Engineer: The target is a MazF-family toxin, the toxin component of a toxin-antitoxin system from Pediococcus.
Target sequence: MKINDIATAFVRYLKFDDGKRRPILIVKVKNEFVLAFKITSKFASKSKSVRKNYFEITQWKKANLKKPSWVNLNAQPLEFPIKMVGKSFGHLSEKDRVSFYEFLKKRY
Starting nanobody: EVQLVESGGGTVQPGGSLRLSCEVSGTIYNIVFDGWDRQAPGKQRELVATITNDGSTAYADSVKGRFAISRDKDKNTVYLEMNNLKPEDTAVYYCDVFEGRRRGGNLYISWGQGTQVTVSS

Co-folded model of the target and the binder:
Amino acid sequence: MKINDIATAFVRYLKFDDGKRRPILIVKVKNEFVLAFKITSKFASKSKSVRKNYFEITQWKKANLKKPSWVNLNAQPLEFPIKMVGKSFGHLSEKDRVSFYEFLKKRY
Amino acid sequence: EVQLVESGGGTVQPGGSLRLSCEVSGTIYNIVFDGWDRQAPGKQRELVATITNDGSTAYADSVKGRFAISRDKDKNTVYLEMNNLKPEDTAVYYCDVFEGRRRGGNLYISWGQGTQVTVSS
């Protein structure tokens, strides 16, 4: 498991412990956890202010995603215990990695 | 708390080579990736190359095959080997570091002061 890998993980709502599996983009691997951003295909349903912080994965097929997808940067990356993270199934293309790092630098 | 010092810039002829260095010091918690960006006069800053903490690299199309980024973790130094330099490579080159804090997931970026690279005949 490495940086820019795409895996599945449970994402829990704080008040209601109803786990939801979701693709995540790994940005840091630590001993017992990873830092990751959530990946979503639900872009059009978001408000304009939320959408401005979504990074488009333009080569989503090369990343082994099944449909057009965005990285959600509205919040800091989340910590996921490694045991809650599924096996890596995808990886950002080089073009998307370059664009993603440029997107990150403009926001932080 | 993090400090970045670039060196290795200069003036070269087209086809020449330079090696840039970026020494990272200060309180370093959790580097996510390092990078080199450049800014030519009158242009926007653009990403040149990045290297993740686990060694994965990515390059802008304009430099791919000519530039190589690497890291020496023992020296906390990031290098950019620039070969077959062209006049369009003339720019101020900045190194950067993205770091995550120990817990809480916050990301921070630090930039260096820049080093001038000039490619002219």
The structures are computed models, and every change in binding is a prediction, not a measurement. The first candidate makes two CDR3 replacements, p.Phe98Tyr and p.Leu107His, numbered sequentially along the chain. Do they improve binding, or are they a liability?

Analyst: They're a predicted liability, so the baseline stays. Phe98 rests on the target's Leu104, Lys105 and Tyr108. Leu107 covers its Phe37, Pro77 and Tyr108, with a backbone hydrogen bond to Gln76. Neither new side chain is placed reliably, so the contacts can't explain the drop. Added polarity may suit this largely greasy patch poorly.

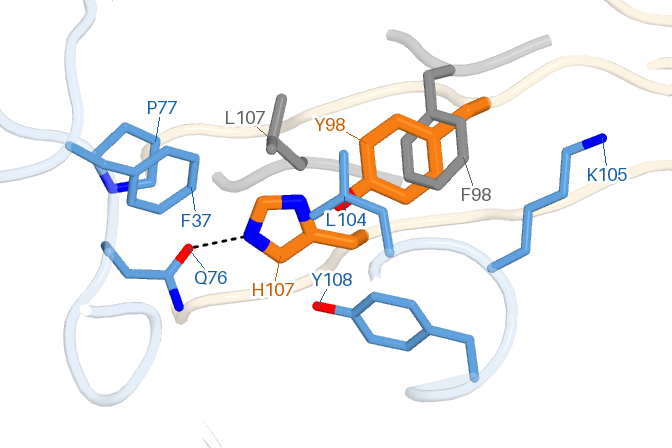
p.Leu107His and p.Phe98Tyr near target Phe37, Gln76, Pro77, Leu104, Lys105 and Tyr108 (old side chains gray, new orange, target blue). Each close-up shows one of several predicted models, with close polar atoms joined by dashes; only those that persist from model to model count as bonds in the text.

Engineer: Next, p.Asn30Asp in CDR1 with p.Gly105Asn in CDR3. Does the pair do anything to binding at all?

Analyst: Yes, it's predicted to strengthen it, and both replacements join the baseline. Asn30 only touches the target's Lys28; Asp30 keeps that contact and adds salt bridges to Lys28 and Lys30. Gly105 makes only faint contact, whereas Asn105 packs on Leu35, Pro77 and Glu79 and hydrogen-bonds to Pro77's backbone. Opposite charge and new polar contact plausibly help, but the pair can't be separated here.

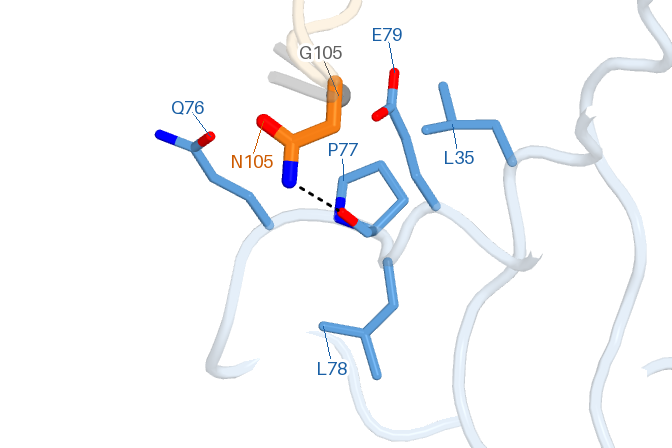
p.Gly105Asn beside target Leu35, Gln76, Pro77, Leu78 and Glu79.

Engineer: Would the binder bind better or worse after p.Ile109Arg, late in CDR3?

Analyst: Neither; binding should be similar, and the baseline stands. Ile109 packs on the target's Lys105 and Tyr108. Arg109 keeps both contacts and gains a hydrogen bond to Lys105's backbone, but its positive charge lies near that lysine's. Elsewhere, Asn106 loses a hydrogen bond to Gln76 and Trp111 its packing on Lys105. Gains and losses may cancel.

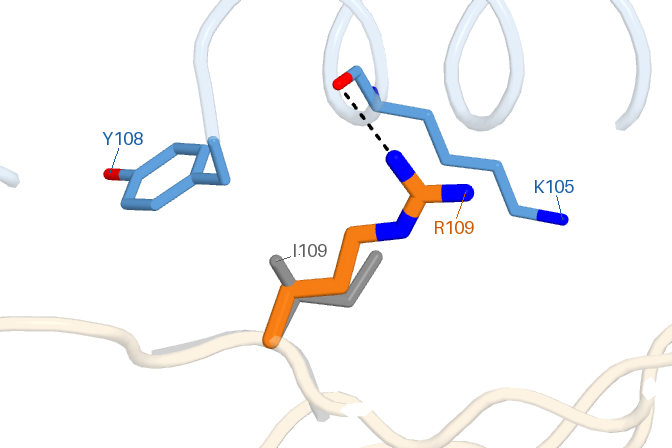
p.Ile109Arg with target Lys105 and Tyr108.

Engineer: Evaluate how p.Thr50Val, in CDR2, affects this binder compared with the baseline.

Analyst: It probably matches the baseline, which is kept. Thr50 and Val50 both pack on the target's Tyr101. Around them, Phe33 gains contact with Lys105 while Phe98 loses it, and Asn105 drops Leu35. The two side chains are close in size, which may be why little changes.

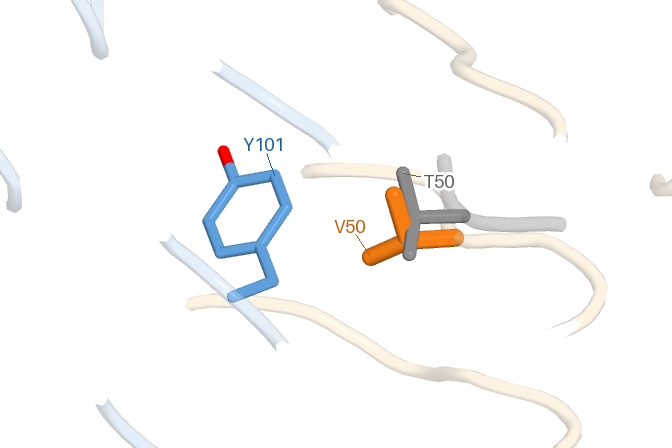
p.Thr50Val facing target Tyr101.

Engineer: Is this binder improved by p.Asp54Trp in CDR2 plus p.Gly104Arg in CDR3?

Analyst: It appears not; predicted binding worsens greatly, and neither replacement is kept. Asp54 only grazes the target's Lys2 and Ile3, and Gly104 has no lasting contact. The model can't settle either new side chain, so the contacts leave the loss unexplained. Two much larger side chains may simply fit badly.

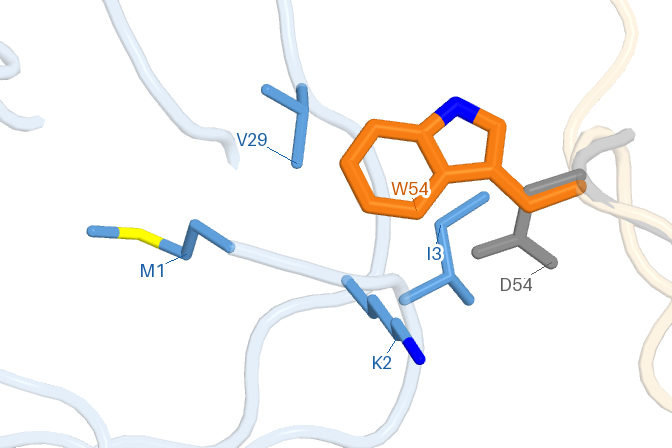
p.Asp54Trp near target Met1, Lys2, Ile3 and Val29.

Engineer: Would p.Asp30Glu in CDR1 and p.Leu107Lys in CDR3 make the binder better?

Analyst: Probably not; it looks worse, so the baseline remains. Glu30 keeps the contact with the target's Lys28 and the salt bridges to Lys28 and Lys30. Lys107, however, loses Leu107's packing on Pro77 and Tyr108, and Asn105 loses its hydrogen bond to Pro77's backbone. A charged side chain may suit that greasy spot poorly, though the candidate doesn't isolate it.

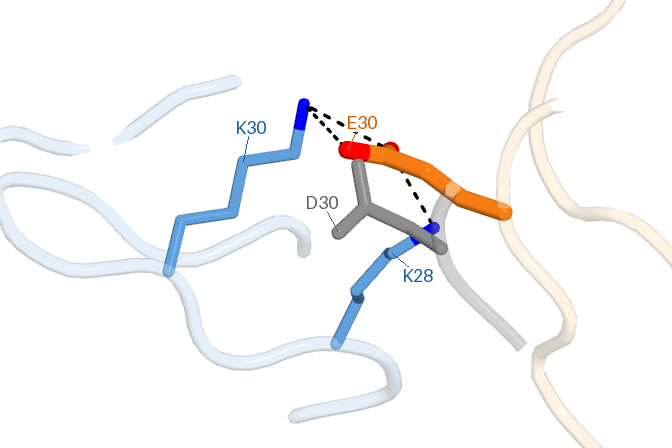
p.Asp30Glu with target Lys28 and Lys30.

Engineer: Two CDR2 replacements follow, p.Asn53Ser and p.Ala58Ile. Do they improve binding, or are they a liability?

Analyst: They improve predicted binding, and both are carried forward. Asn53 barely reaches the target's Ile3, while Ser53 packs on Lys28. Ala58 touches only Arg97; Ile58 covers Arg97, Val98 and Tyr101. The larger greasy surface at 58 is a plausible source of the gain, but the two arrive together. Some contacts are lost, including Leu47's with Val98.

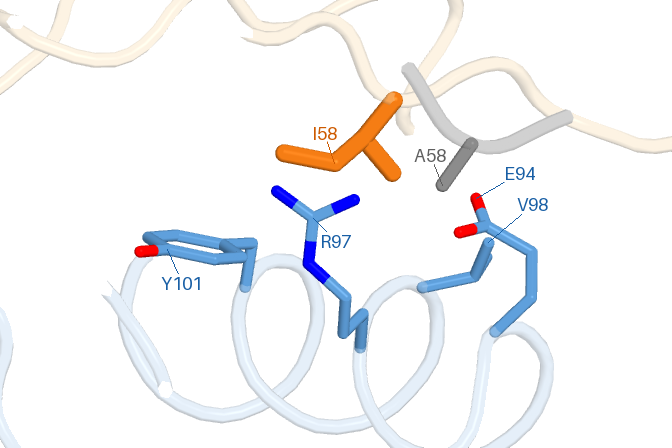
p.Ala58Ile among target Glu94, Arg97, Val98 and Tyr101.

Engineer: Does p.Asp30Asn, which restores the original CDR1 residue, do anything to binding at all?

Analyst: Not really; it's predicted neutral, and Asp30 stays in the baseline. Asp30's salt bridges to the target's Lys28 and Lys30 give way to a single hydrogen bond from Asn30 to Lys28, while Leu107 gains packing on Leu35. The charge at 30 may therefore add little by itself.

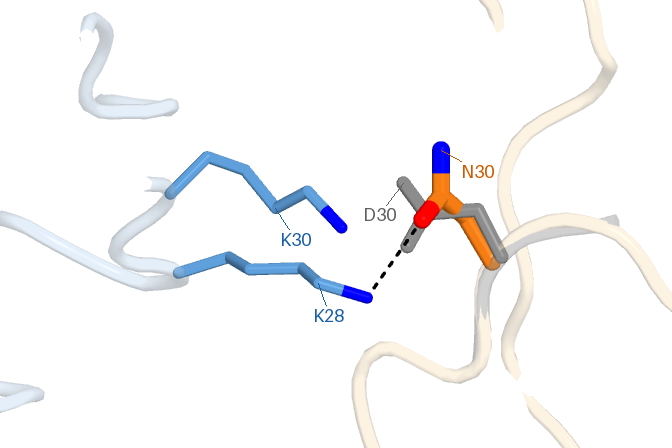
p.Asp30Asn near target Lys28 and Lys30.

Engineer: Would the binder bind better or worse after p.Thr52Met and p.Tyr59Val, both in CDR2?

Analyst: Neither; the prediction is similar binding, with the baseline unchanged. Thr52 packs on the target's Ile3, and Met52 adds Tyr101. Residue 59 barely meets Val98 either way. Meanwhile Thr50 loses Tyr101 and Ser56 its hydrogen bond to Arg97. Met52's extra contact may only offset those losses.

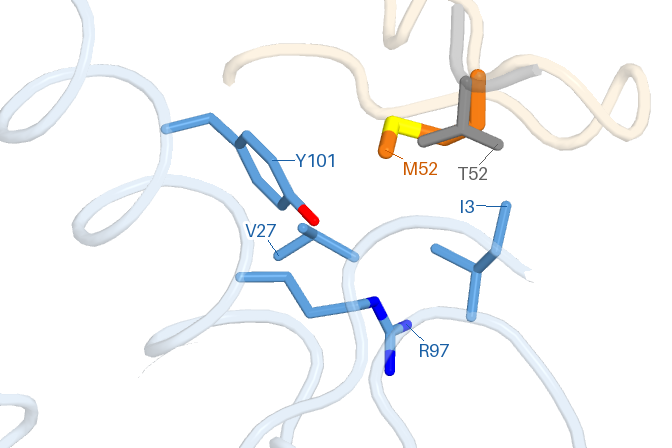
p.Thr52Met near target Ile3, Val27, Arg97 and Tyr101.

Engineer: Evaluate how p.Asp30Arg in CDR1 with p.Thr52Val in CDR2 affects this binder compared with the baseline.

Analyst: It probably underperforms the baseline by a wide margin, and is dropped. Asp30's salt bridges to the target's Lys28 and Lys30 vanish, and Arg30 barely touches Lys28. Val52 keeps Ile3 and gains Tyr101, though Thr50 loses Tyr101. Placing positive charge beside two lysines is the likelier problem, but the pair isn't separated.

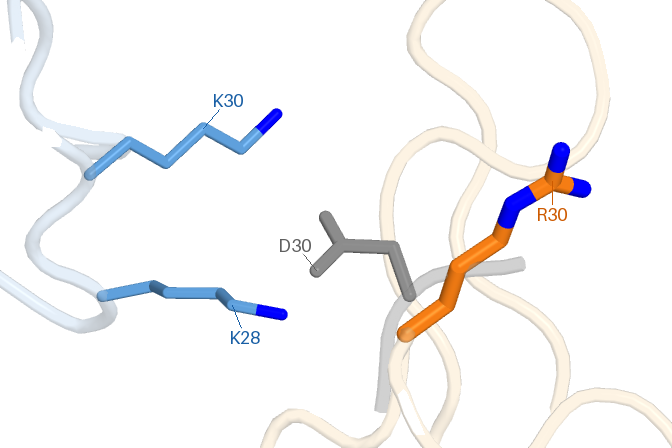
p.Asp30Arg beside target Lys28 and Lys30.

Engineer: Is this binder improved by p.Ile31Arg, in CDR1?

Analyst: It appears not; nothing much changes in the prediction, and Ile31 is retained. Before and after, residue 31 makes a backbone hydrogen bond to the target's Lys28. Since the backbone makes that contact, the side chain may matter little.

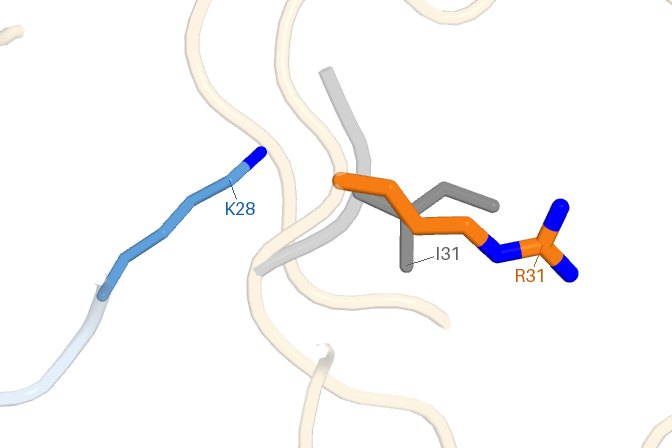
p.Ile31Arg close to target Lys28.

Engineer: Would p.Thr50Phe, in CDR2, make the binder better?

Analyst: Probably not; it looks far worse, and Thr50 stays. Thr50 packs on the target's Tyr101 and hydrogen-bonds to Lys105. Phe50 keeps the packing but loses the hydrogen bond. Nearby, Leu47 loses Tyr101, Ser56 its hydrogen bond to Arg97, and Asp96 its packing on Lys105. Valine is tolerated here, so phenylalanine's bulk is the likelier trouble.

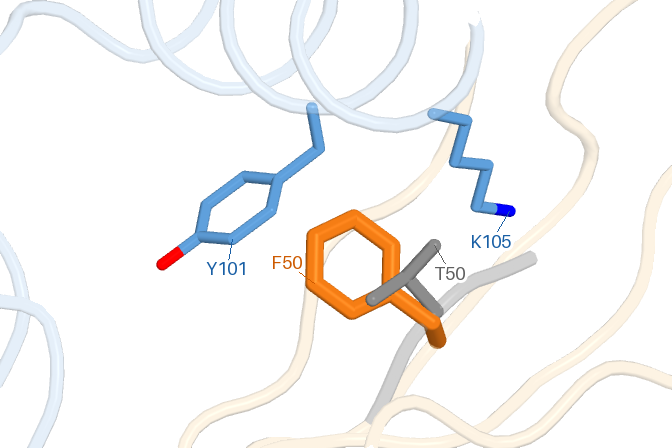
p.Thr50Phe with target Tyr101 and Lys105.

Engineer: Does p.Ile31Val, in CDR1, improve binding, or is it a liability?

Analyst: Neither; it's predicted neutral, so the baseline doesn't move. Val31 makes the same backbone hydrogen bond to the target's Lys28 as Ile31. That again fits a position where the backbone counts for more than the side chain.

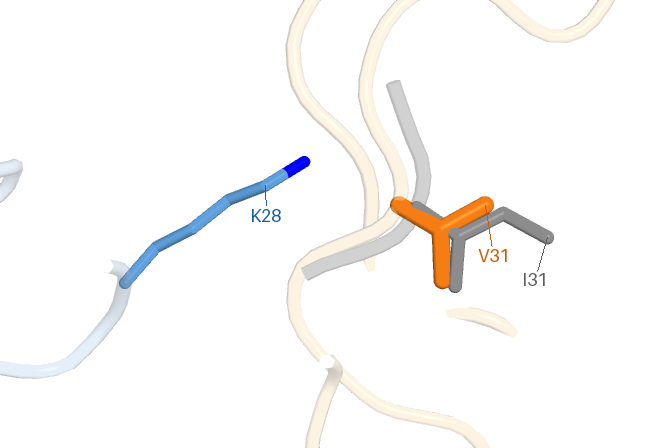
p.Ile31Val close to target Lys28.

Engineer: Does combining p.Ile58Val in CDR2 with p.Phe98Asp in CDR3 do anything to binding at all?

Analyst: Yes, it's predicted to weaken it severely, and the baseline is kept. Val58 still packs on the target's Arg97, Val98 and Tyr101. Asp98 has no stable contact, whereas Phe98 covers Leu104, Lys105 and Tyr108. Losing that aromatic surface probably matters more than trimming residue 58, though both changes come together.

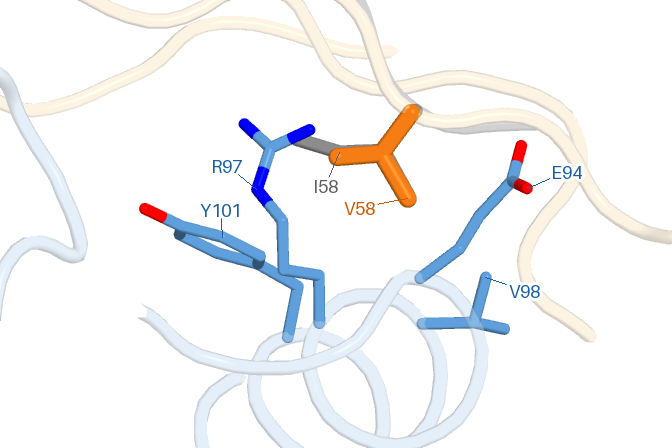
p.Ile58Val among target Glu94, Arg97, Val98 and Tyr101.

Engineer: Would the binder bind better or worse after p.Tyr59Met in CDR2 and p.Asp96Glu in CDR3?

Analyst: Worse, apparently, and by a large predicted margin; neither is adopted. Yet Met59 grazes the target's Val98 as Tyr59 does, and Glu96 keeps Asp96's packing and salt bridge with Lys105. Thr50 loses Tyr101 and Ser56 its hydrogen bond to Arg97, but the same losses accompany the neutral p.Thr52Met and p.Tyr59Val candidate. The contacts don't explain this result.

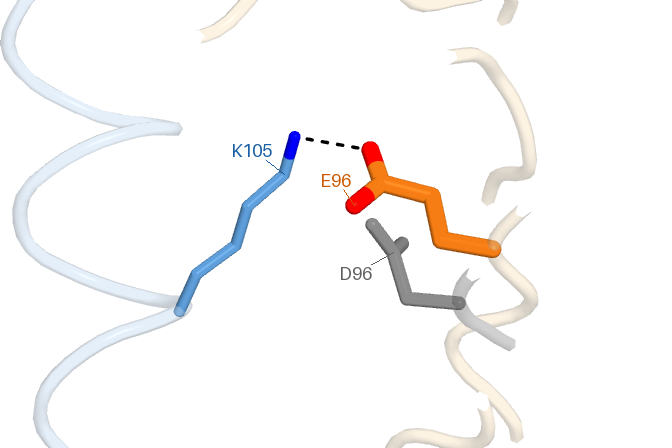
p.Asp96Glu facing target Lys105.

Engineer: p.Ile109Arg comes up again, now on the updated baseline. Evaluate how it affects this binder compared with that baseline.

Analyst: It probably outperforms the baseline, and Arg109 is carried forward. Here Ile109 packs only on the target's Tyr108. Arg109 keeps that and hydrogen-bonds to the backbones of Lys105 and Tyr108. Asn106 also gains packing on Leu35 and a backbone hydrogen bond to Gln76. The added polar contacts may explain the gain; the earlier neutral result suggests that the surroundings matter.

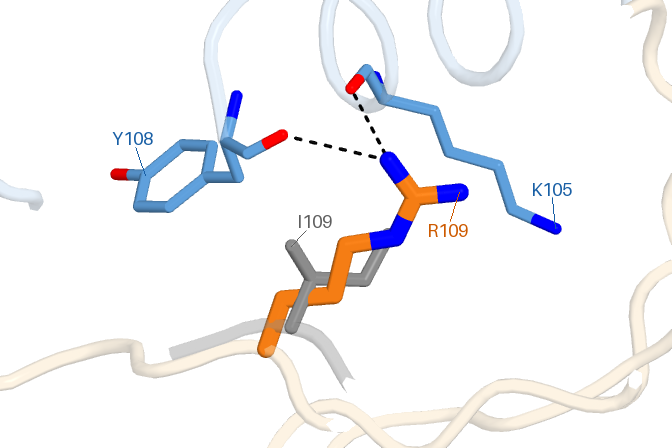
p.Ile109Arg with target Lys105 and Tyr108.

Engineer: Is this binder improved by p.Phe33Tyr in CDR1 and p.Leu107Phe in CDR3?

Analyst: It appears not; predicted binding worsens greatly, and the baseline stands. Tyr33 keeps the target's Tyr101 but trades Leu104 for Lys105. Phe107 gains Phe37 and keeps Pro77 and Tyr108, but loses Leu104 and the backbone hydrogen bond to Gln76. Val32 also loses Lys28 and Leu35. The larger side chains may disturb a close fit, but their effects can't be divided.

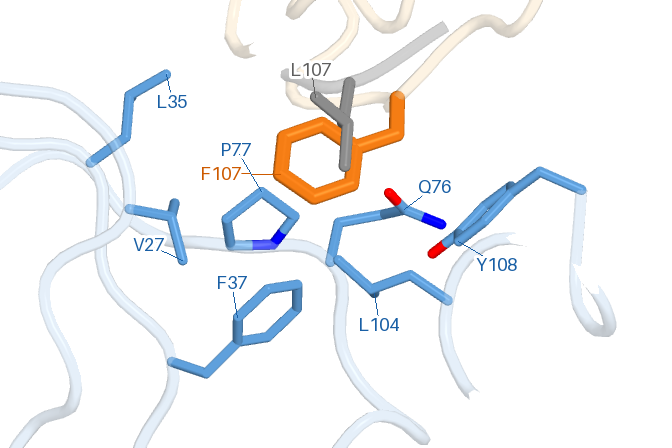
p.Leu107Phe among target Val27, Leu35, Phe37, Gln76, Pro77, Leu104 and Tyr108.

Engineer: Which design ends up best, and what does it carry?

Analyst: The baseline with Arg109 is the overall best, predicted to bind far better than the start. It carries p.Asn30Asp, p.Asn53Ser, p.Ala58Ile, p.Gly105Asn and p.Ile109Arg.
Final design: EVQLVESGGGTVQPGGSLRLSCEVSGTIYDIVFDGWDRQAPGKQRELVATITSDGSTIYADSVKGRFAISRDKDKNTVYLEMNNLKPEDTAVYYCDVFEGRRRGNNLYRSWGQGTQVTVSS

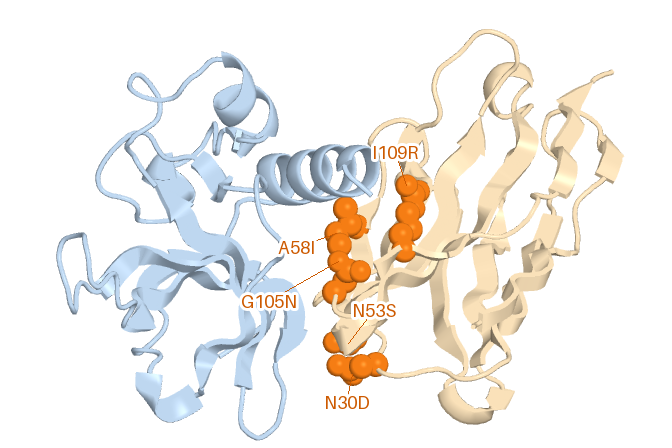
The whole final complex, with the target pale blue, the binder pale orange and side chains that differ from the start as orange spheres.

Engineer: What does this target want from a binder?

Analyst: The predictions favor a greasy core with matched charges around it. Phe98 and Leu107 cover the target's Pro77, Leu104, Lys105 and Tyr108; every replacement tried at either comes with a loss, though always alongside another change. Phe33 belongs to the same core, and its one replacement is similarly confounded. At 58, a branched greasy side chain suits Arg97, Val98 and Tyr101.

Near Lys28 and Lys30, position 30 accepts aspartate or asparagine, while arginine is best avoided. Position 31 works through its backbone and tolerates varied side chains. Position 50 should stay small: threonine or valine, not phenylalanine. Asp96 pairs with Lys105 and is best left alone, although the glutamate result remains unexplained.

At the edge, Asn105 and Arg109 offer polar contacts to the target's backbone, but arginine's benefit depends on the surrounding design. The broad cautions are to avoid positive charge beside the lysines, polar or charged groups in the greasy core, and unsupported bulk.